Interviewer: The target is a DNA-binding MarR family transcriptional regulator from an unclassified Mucilaginibacter.

Target sequence: MIENRPEYLIHRLVMEMDRVADKILTENFGMSYKRCRVLAVLQDGGTKTQHDLALILGHSDPAVSKMLVELSKKGYVTVRIDPAHARKRLVTLTPKGNEITTKGSVMLHEHFNGILDKAKVDSTQYAALTRKLYEALIAKN

Starting antibody Fv: VH: EVQLVESGGGLVQPGGSLRLSCAASGFTFSYYVLHWVRQAPGKGLEWVAYIIPEAGLTSYADSVKGRFTISADTSKNTAYLQMNSLRAEDTAVYYCARRSYSYGNALAYWGQGTLVTVSS VL: DIQMTQSPSSLSASVGDRVTITCRASQSISYRLAWYQQKPGKAPKLLIYSNNKLQSGVPSRFSGSRSGTDFTLTISSLQPEDFATYYCQQSRDFELTFGQGTKVEIK

Structure prediction before any mutation:
């Protein structure tokens, strides 16, 4: 069956992992996986413009703007107008946002390791093979 | 098998200091949240602190904030609880425990405990 | 802070009795409640997690149930090894809180 080929199984696995991540984050933090990805980008890269977030995450500017309103109301980010560019919005992760991002990442990590254990897959070997595939895929970009 | 072994308990005078250790084995130390939970003689369980070793994120119960410091050395698979300005009410058995998502974020694994007695 | 109010503080029962212990959360914790059993001189042992899921090796006479923020541990037919102290604990937050405990004693 074509759906049992490795290239299709990877797509199915990723789709299922994203669905589970969204469930975990929604149930434990009341926040979608998409919104947590905004916080994770800020945690990794520091303050960014709203437009940069849209580019990095592959979302439209209006979609990111809507998410930022919700995240700001929860106290996870601050949004301010760039004093040098009145139309640019600068987004900064708050200490509360950093904490919730860290806790969310821990839960996803614990879940994934539980899956590897259940499947009896060695985590070091899995990481090495996955990194080889990823590096081969992007090597000439 | 998962094991957590506490050490460093003993008798100490009020105002003194003590450092507890929790040696972990049977799991990848940096992947899991570790907790200290204490139990005064004849009393219930009281959460004290947690650490997320990989991120260095910590939190403390109000009763110990400013006096206790939780830390971890991932190269030694060991968590520590530095206890300063000890008071009589800190007398307790101190347990190290590990949470797991697979068990509903509950504390599925506990050490045997180490006794701390704060007395003149 | 999520406060856990556990009752009763102690009870006396005979082998074969049905025992219930209740725990109330001060705010919604959904299904995120654990029950622990502790015998004198021993560390607590996880009994039930996620409200109603039995830990490996826990006898089926133990069960958990929930109505809103009210949680109940039930032992359907008490056995000699069940005389212990029982604690509930909310597992919604990383900052944990425990109930005060319920000591189950032989009559």
């Amino acid at each position: 069956m074509i759906e049992n080929r490795p290239e299709y199984l990877i797509h199915r696995l990723v789709m299922e992992m994203d669905r589970v991540a969204d469930k975990i984050l929604t149930e434990n933090f009341g926040m979608s996986y998409k919104r947590c990805r905004v916080l994770a980008v800020l945690q990794d890269g520091g303050t960014k413009t709203q437009h940069d977030l849209a580019l990095i995450l592959g979302h439209s500017d209006p979609a990111v703007s809507k998410m930022l309103v919700e995240l700001s109301k929860k106290g996870y980010v601050t949004v301010r107008i760039d004093p040098a560019h009145a139309r640019k919005r600068l987004v900064t992760l708050t200490p509360k946002g950093n904490e919730i991002t860290t806790k969310g990442s821990v839960m996803l990590h614990e879940h994934f390791n539980g899956i590897l254990d259940k499947a009896k897959v060695d985590s070091t070997q899995y990481a090495a093979l996955t990194r080889k595939l990823y590096e081969a895929l992007i090597a000439k970009n | 098998e998962v094991q957590l072994v506490e050490s460093g308990g003993g008798l100490v005078q009020p105002g003194g200091s003590l450092r507890l250790s929790c040696a972990a084995s049977g799991f990848t130390f940096s992947y899991y949240v570790l907790h200290w939970v204490r139990q005064a003689p004849g009393k219930g369980l009281e959460w004290v602190a947690y650490i997320i070793p990989e991120a260095g994120l910590t939190s403390y119960a109000d009763s110990v904030k400013g006096r206790f410091t939780i830390s971890a050395d991932t190269s030694k698979n060991t968590a520590y609880l530095q206890m300063n300005s000890l008071r009589a009410e800190d007398t307790a058995v101190y347990y190290c425990a590990r949470r797991s998502y697979s068990y509903g974020n509950a504390l599925a694994y506990w050490g045997q405990g180490t006794l701390v007695t704060v007395s003149s | 802070d999520i406060q856990m109010t556990q009752s009763p503080s102690s009870l006396s029962a005979s082998v074969g009795d049905r025992v219930t212990i209740t725990c109330r959360a001060s705010q919604s914790i959904s299904y995120r409640l654990a029950w622990y059993q502790q015998k004198p001189g021993k560390a607590p042992k996880l009994l039930i997690y996620s409200n109603n899921k039995l830990q490996s090796g826990v006898p089926s006479r133990f069960s958990g149930s929930r109505s809103g923020t009210d949680f109940t541990l039930t032992i359907s037919s008490l056995q000699p090894e069940d005389f212990a102290t029982y604690y509930c604990q909310q597992s919604r937050d990383f900052e944990l809180t425990f109930g005060q405990g319920t000591k189950v004693e032989i009559k």

Designer: All structures and binding effects here are computed predictions, with no experimental measurements behind them.

Interviewer: Numbering runs sequentially along the heavy (H:) and light (L:) chains, and target residues take no prefix. The first trial is H:Y32F, in CDR-H1, where the tyrosine only grazes Glu110. What happens?

Designer: Predicted affinity rises, and this becomes the template. H:Phe32 lies against His109, Glu110 and Asn113, while L:Arg32 gains a hydrogen bond to Asn28. Without its hydroxyl, the ring probably settles more easily against the helix.

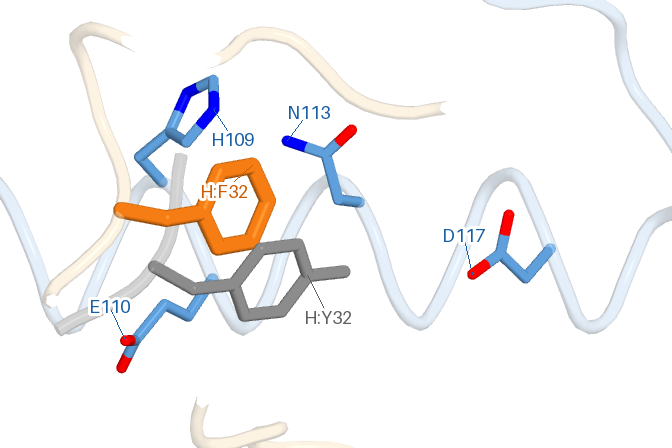
H:Y32F beside His109, Glu110 and Asn113, with the old side chain gray, the new one orange and target residues blue. The close-ups each come from a single predicted structure, whose polar contacts are dashed; the description keeps to bonds found in a majority of the models.

Interviewer: Next is H:Y31G/H:Y103R/H:N105M. H:Tyr31 rests on His109. In CDR-H3, H:Tyr103 has no lasting contact and H:Asn105 brushes Met107 and Glu110.

Designer: The modelled interface improves greatly, and all three enter the template. H:Gly31 makes only glancing contact and H:Arg103 nothing steady, but H:Met105 presses against Met107 and Glu110. H:Val33 now meets Val106 and hydrogen-bonds through its backbone to Glu110, and H:Tyr101 reaches Met107. Removing a bulky ring may let CDR-H1 approach while methionine adds nonpolar contact, though the credit cannot be divided.

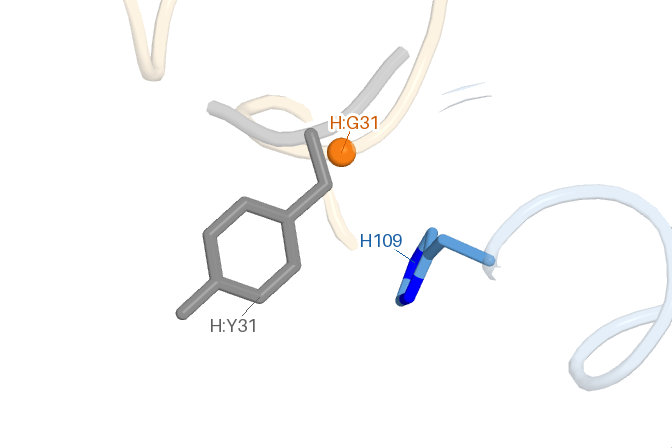
H:Y31G shown with His109.

Interviewer: What about H:R99T/L:F94L? H:Arg99 forms a salt bridge with Glu110, and L:Phe94, in CDR-L3, covers Phe29, Lys103, Val106 and Met107.

Designer: That comes out far behind in the prediction, with no reliable placement of the antibody. Threonine cannot supply the charge, and leucine offers less surface than the ring. Either loss could be responsible.

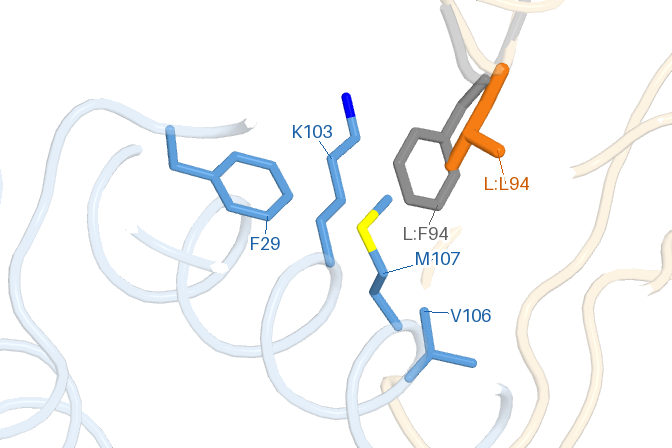
L:F94L laid onto the earlier pose, with Phe29, Lys103, Val106 and Met107.

Interviewer: Take H:G31S/H:F32Y/H:L34I. The glycine skims Val106, His109 and Glu110, the phenylalanine sits on His109, Glu110 and Asn113, and the leucine makes no steady contact.

Designer: Predicted affinity falls sharply. H:Ser31 hydrogen-bonds to His109 and H:Tyr32 to Asn113, while H:Ile34 stays clear. However, H:Val33 loses Val106 and its backbone bond, and H:Tyr101 loses Met107. The new polar bonds seem a poor trade for close fit, which agrees with the earlier preference for H:Phe32.

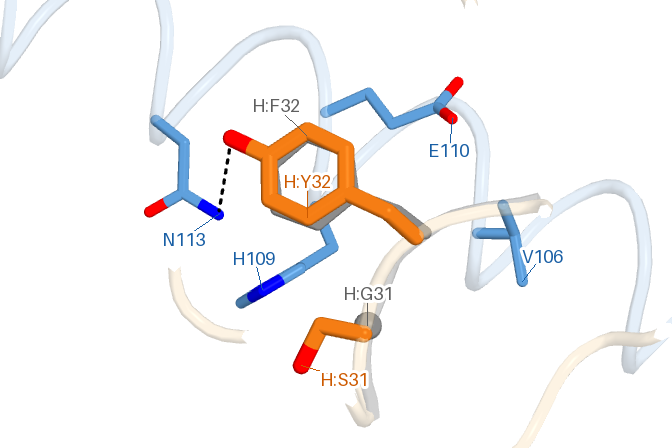
H:G31S/H:F32Y with Val106, His109, Glu110 and Asn113.

Interviewer: And H:Y101S alone? That CDR-H3 tyrosine touches Ile24, Met107, Glu110 and His111.

Designer: The modelled interface deteriorates severely, leaving no trustworthy pose. Serine keeps a hydroxyl but cannot span those residues, so the large ring is probably an anchor.

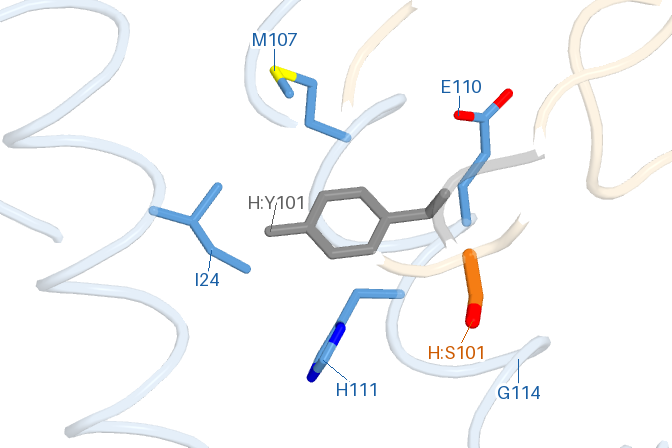
H:Y101S with Ile24, Met107, Glu110 and His111.

Interviewer: H:Y50D/H:Y101I changes the same ring, along with a CDR-H2 tyrosine that just reaches Lys103.

Designer: The pair lands far behind in the prediction, and its position on the target is uncertain. Hydrophobicity alone may not replace a broad, flat ring at H:101, although the aspartate could share the blame.

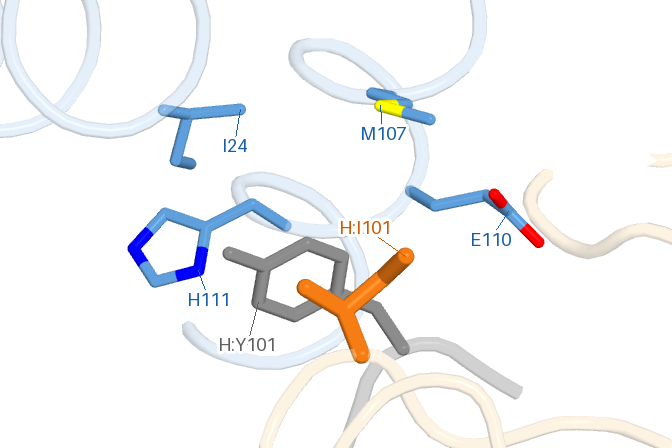
H:Y101I with Ile24, Met107, Glu110 and His111.

Interviewer: How does H:G31N/H:R99H/L:R32L fare? The glycine lies lightly against the helix, H:Arg99 pairs with Glu110, and L:Arg32, in CDR-L1, bonds to Asn28.

Designer: Predicted affinity falls steeply, and no dependable pose emerges. Histidine is shorter than arginine and mostly neutral, leucine's side chain cannot hydrogen-bond, and asparagine may crowd CDR-H1. These effects cannot be separated.

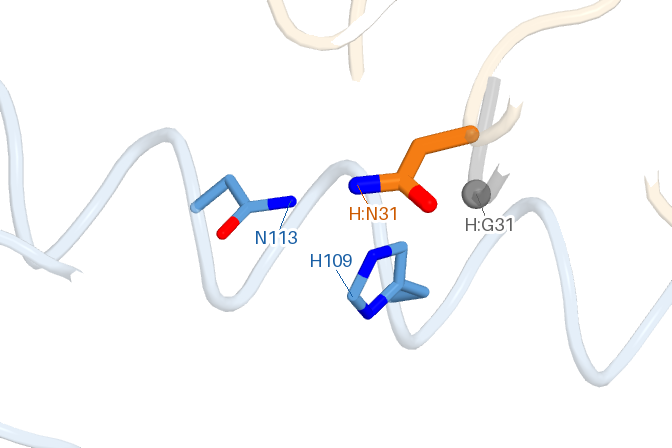
H:G31N with His109 and Asn113.

Interviewer: Then H:L57S, in CDR-H2, where leucine lies across Glu99, Thr102 and Lys103.

Designer: There is a large fall in predicted affinity. Serine only brushes Thr102, H:Ile52 and H:Ala55 lose that residue, and H:Phe32 loses His109. A salt bridge from L:Glu95 to Lys103 does not compensate. Leucine likely covers the carbon portions of these polar side chains and steadies its neighbours.

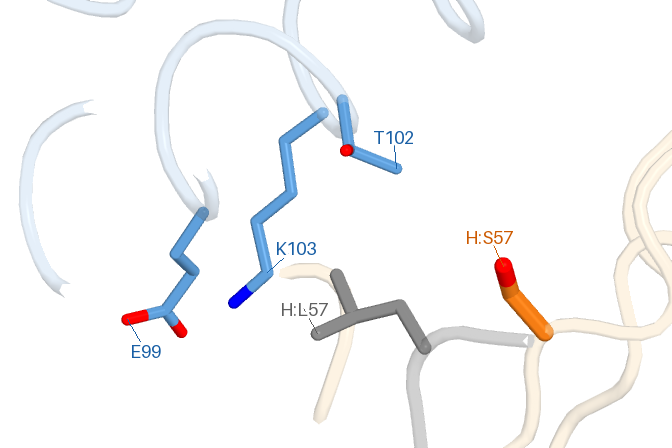
H:L57S with Glu99, Thr102 and Lys103.

Interviewer: H:T28R/H:L57D swaps that leucine too, plus a CDR-H1 threonine that grazes His109 and Ser123.

Designer: The prediction puts it well behind the template. H:Arg28 hardly reaches Thr124, H:Asp57 keeps only Thr102, and H:Ile52 lets go of Thr102. As with serine, a short polar side chain seems to cover too little, and Glu99 may also repel aspartate.

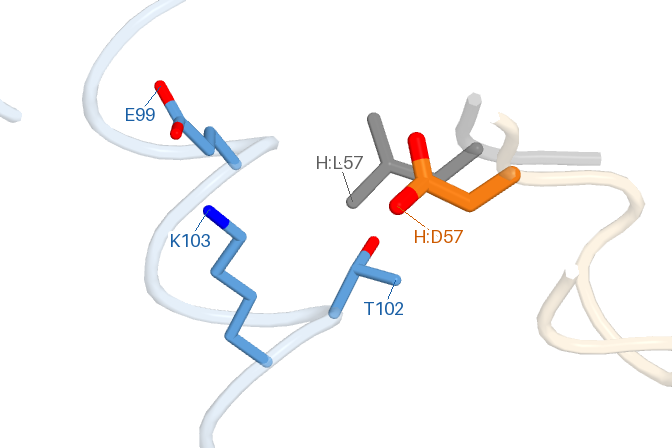
H:L57D with Glu99, Thr102 and Lys103.

Interviewer: What of H:R99Y/L:R32H, replacing the arginines that engage Glu110 and Asn28?

Designer: The modelled interface deteriorates badly, with no credible binding arrangement. Tyrosine has bulk but no positive charge. Each replacement of H:Arg99 so far removes the salt bridge, suggesting it matters, but each also comes with a light-chain swap.

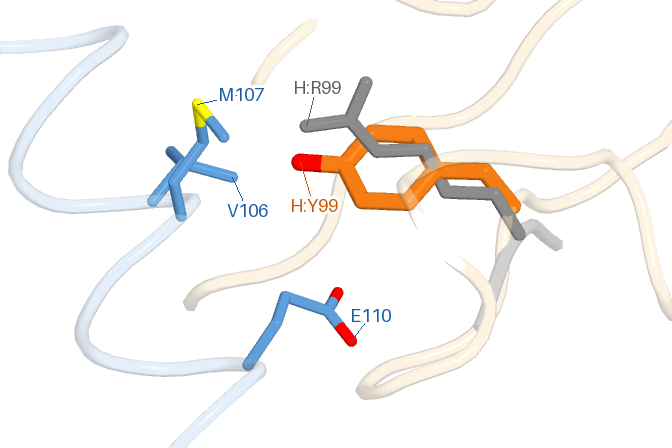
H:R99Y with Val106, Met107 and Glu110.

Interviewer: H:I52L exchanges one isomer for another in CDR-H2. The isoleucine contacts Thr102 and Val106.

Designer: Predicted affinity falls a long way. Leucine touches Val106 and His109 instead. H:Thr28 gains a hydrogen bond to Asp117 and H:Glu54 one to His109, and H:Val33 leans on Glu110. But H:Val33 loses Val106, H:Phe32 loses His109 and H:Ala55 loses Thr102. Moving the side chain's branch point apparently shifts the whole fit.

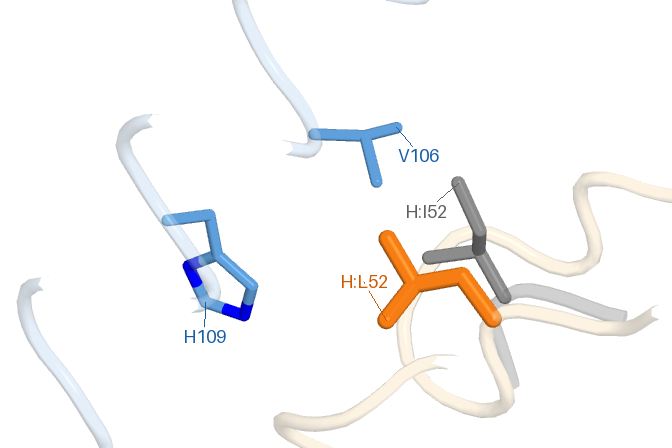
H:I52L with Val106 and His109, the old binder laid onto the new pose.

Interviewer: Consider H:F29I/H:G56S, in CDR-H1 and CDR-H2. Neither old residue steadily touches the target.

Designer: This comes out ahead in the prediction and becomes the template. Neither new residue makes steady contact, and H:Val33 loses its backbone bond to Glu110, so the contacts do not explain the gain. A change in loop shape is one possibility.

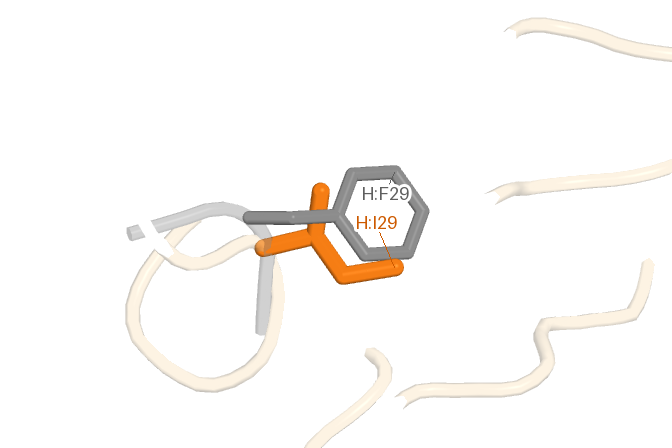
H:F29I, with no target residue near enough to draw.

Interviewer: And L:S30K, at a CDR-L1 serine with no stable target contact?

Designer: Predicted affinity is essentially unchanged, so the template keeps serine. Lysine finds no lasting partner either, which probably leaves its charge with little to contribute.

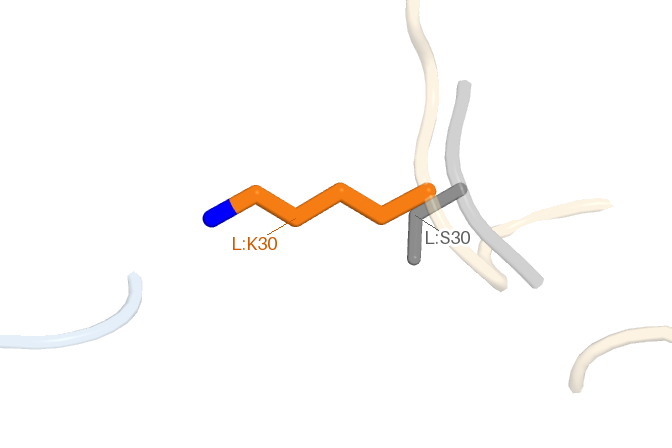
L:S30K, with no target residue close enough to show.

Interviewer: Now H:Y50L/H:A55S/H:M105V. The tyrosine skims Lys103, the alanine sits against Thr102, and the methionine against Met107.

Designer: The modelled interface deteriorates. H:Ser55 keeps Thr102, but H:Leu50 and H:Val105 have no steady contact, and H:Leu57 loses Lys103. H:Val33 regains its backbone bond, which is not enough. Shorter side chains at H:50 and H:105 may simply lack the reach.

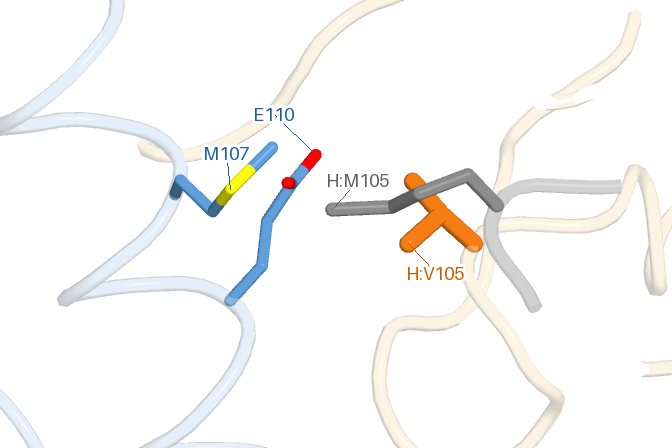
H:M105V with Met107 and Glu110.

Interviewer: What about H:Y50E/H:Y101T/L:F94E? H:Tyr50 is at the edge of Lys103, H:Tyr101 spans Ile24, Met107, Glu110 and His111, and L:Phe94 covers Phe29, Lys103, Val106 and Met107.

Designer: It finishes far behind in the prediction, without a convincing pose. Glutamates might pair with Lys103, but one replaces a ring on a largely nonpolar patch, where burying charge is costly. Losing H:Tyr101 could suffice, given the serine result.

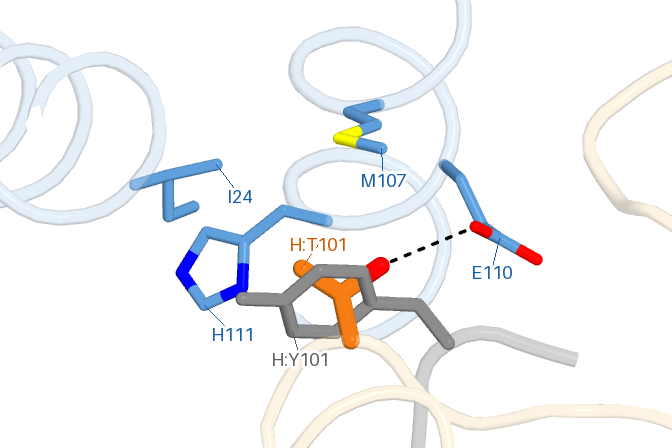
H:Y101T with Ile24, Met107, Glu110 and His111.

Interviewer: Which design is best overall?

Designer: The template carrying H:F29I/H:Y31G/H:Y32F/H:G56S/H:Y103R/H:N105M, with the light chain unchanged. It comes out far ahead of the start in the prediction, with a confidently modelled interface.

Its sequence is: VH: EVQLVESGGGLVQPGGSLRLSCAASGFTISGFVLHWVRQAPGKGLEWVAYIIPEASLTSYADSVKGRFTISADTSKNTAYLQMNSLRAEDTAVYYCARRSYSRGMALAYWGQGTLVTVSS VL: DIQMTQSPSSLSASVGDRVTITCRASQSISYRLAWYQQKPGKAPKLLIYSNNKLQSGVPSRFSGSRSGTDFTLTISSLQPEDFATYYCQQSRDFELTFGQGTKVEIK

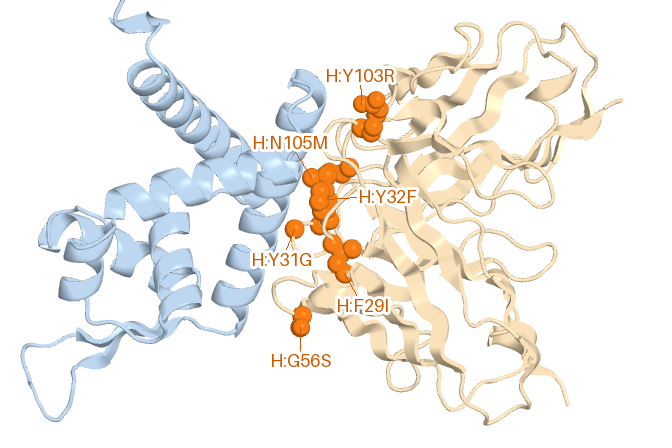
The whole final complex, with the target pale blue, the binder pale orange and side chains that differ from the start as orange spheres.

Interviewer: So what does this target want from a binder?

Designer: The predictions favor close nonpolar coverage of its helices, especially from Thr102 to Asn113. Single swaps give the clearest support: a large aromatic at H:101 over Ile24, Met107 and His111, phenylalanine at H:32 by His109, isoleucine at H:52 on Thr102 and Val106, and leucine at H:57 across Glu99, Thr102 and Lys103.

With less certainty, since they change only in groups, the predictions favor glycine at H:31, methionine at H:105, phenylalanine at L:94, and arginines at H:99 and L:32 to meet Glu110 and Asn28. H:Val33 on Val106 and H:Ala55 on Thr102 complete the modelled fit.

They argue against shrinking the contact rings, putting short polar residues at H:57, treating leucine and isoleucine as interchangeable, or giving up snug packing for extra hydrogen bonds.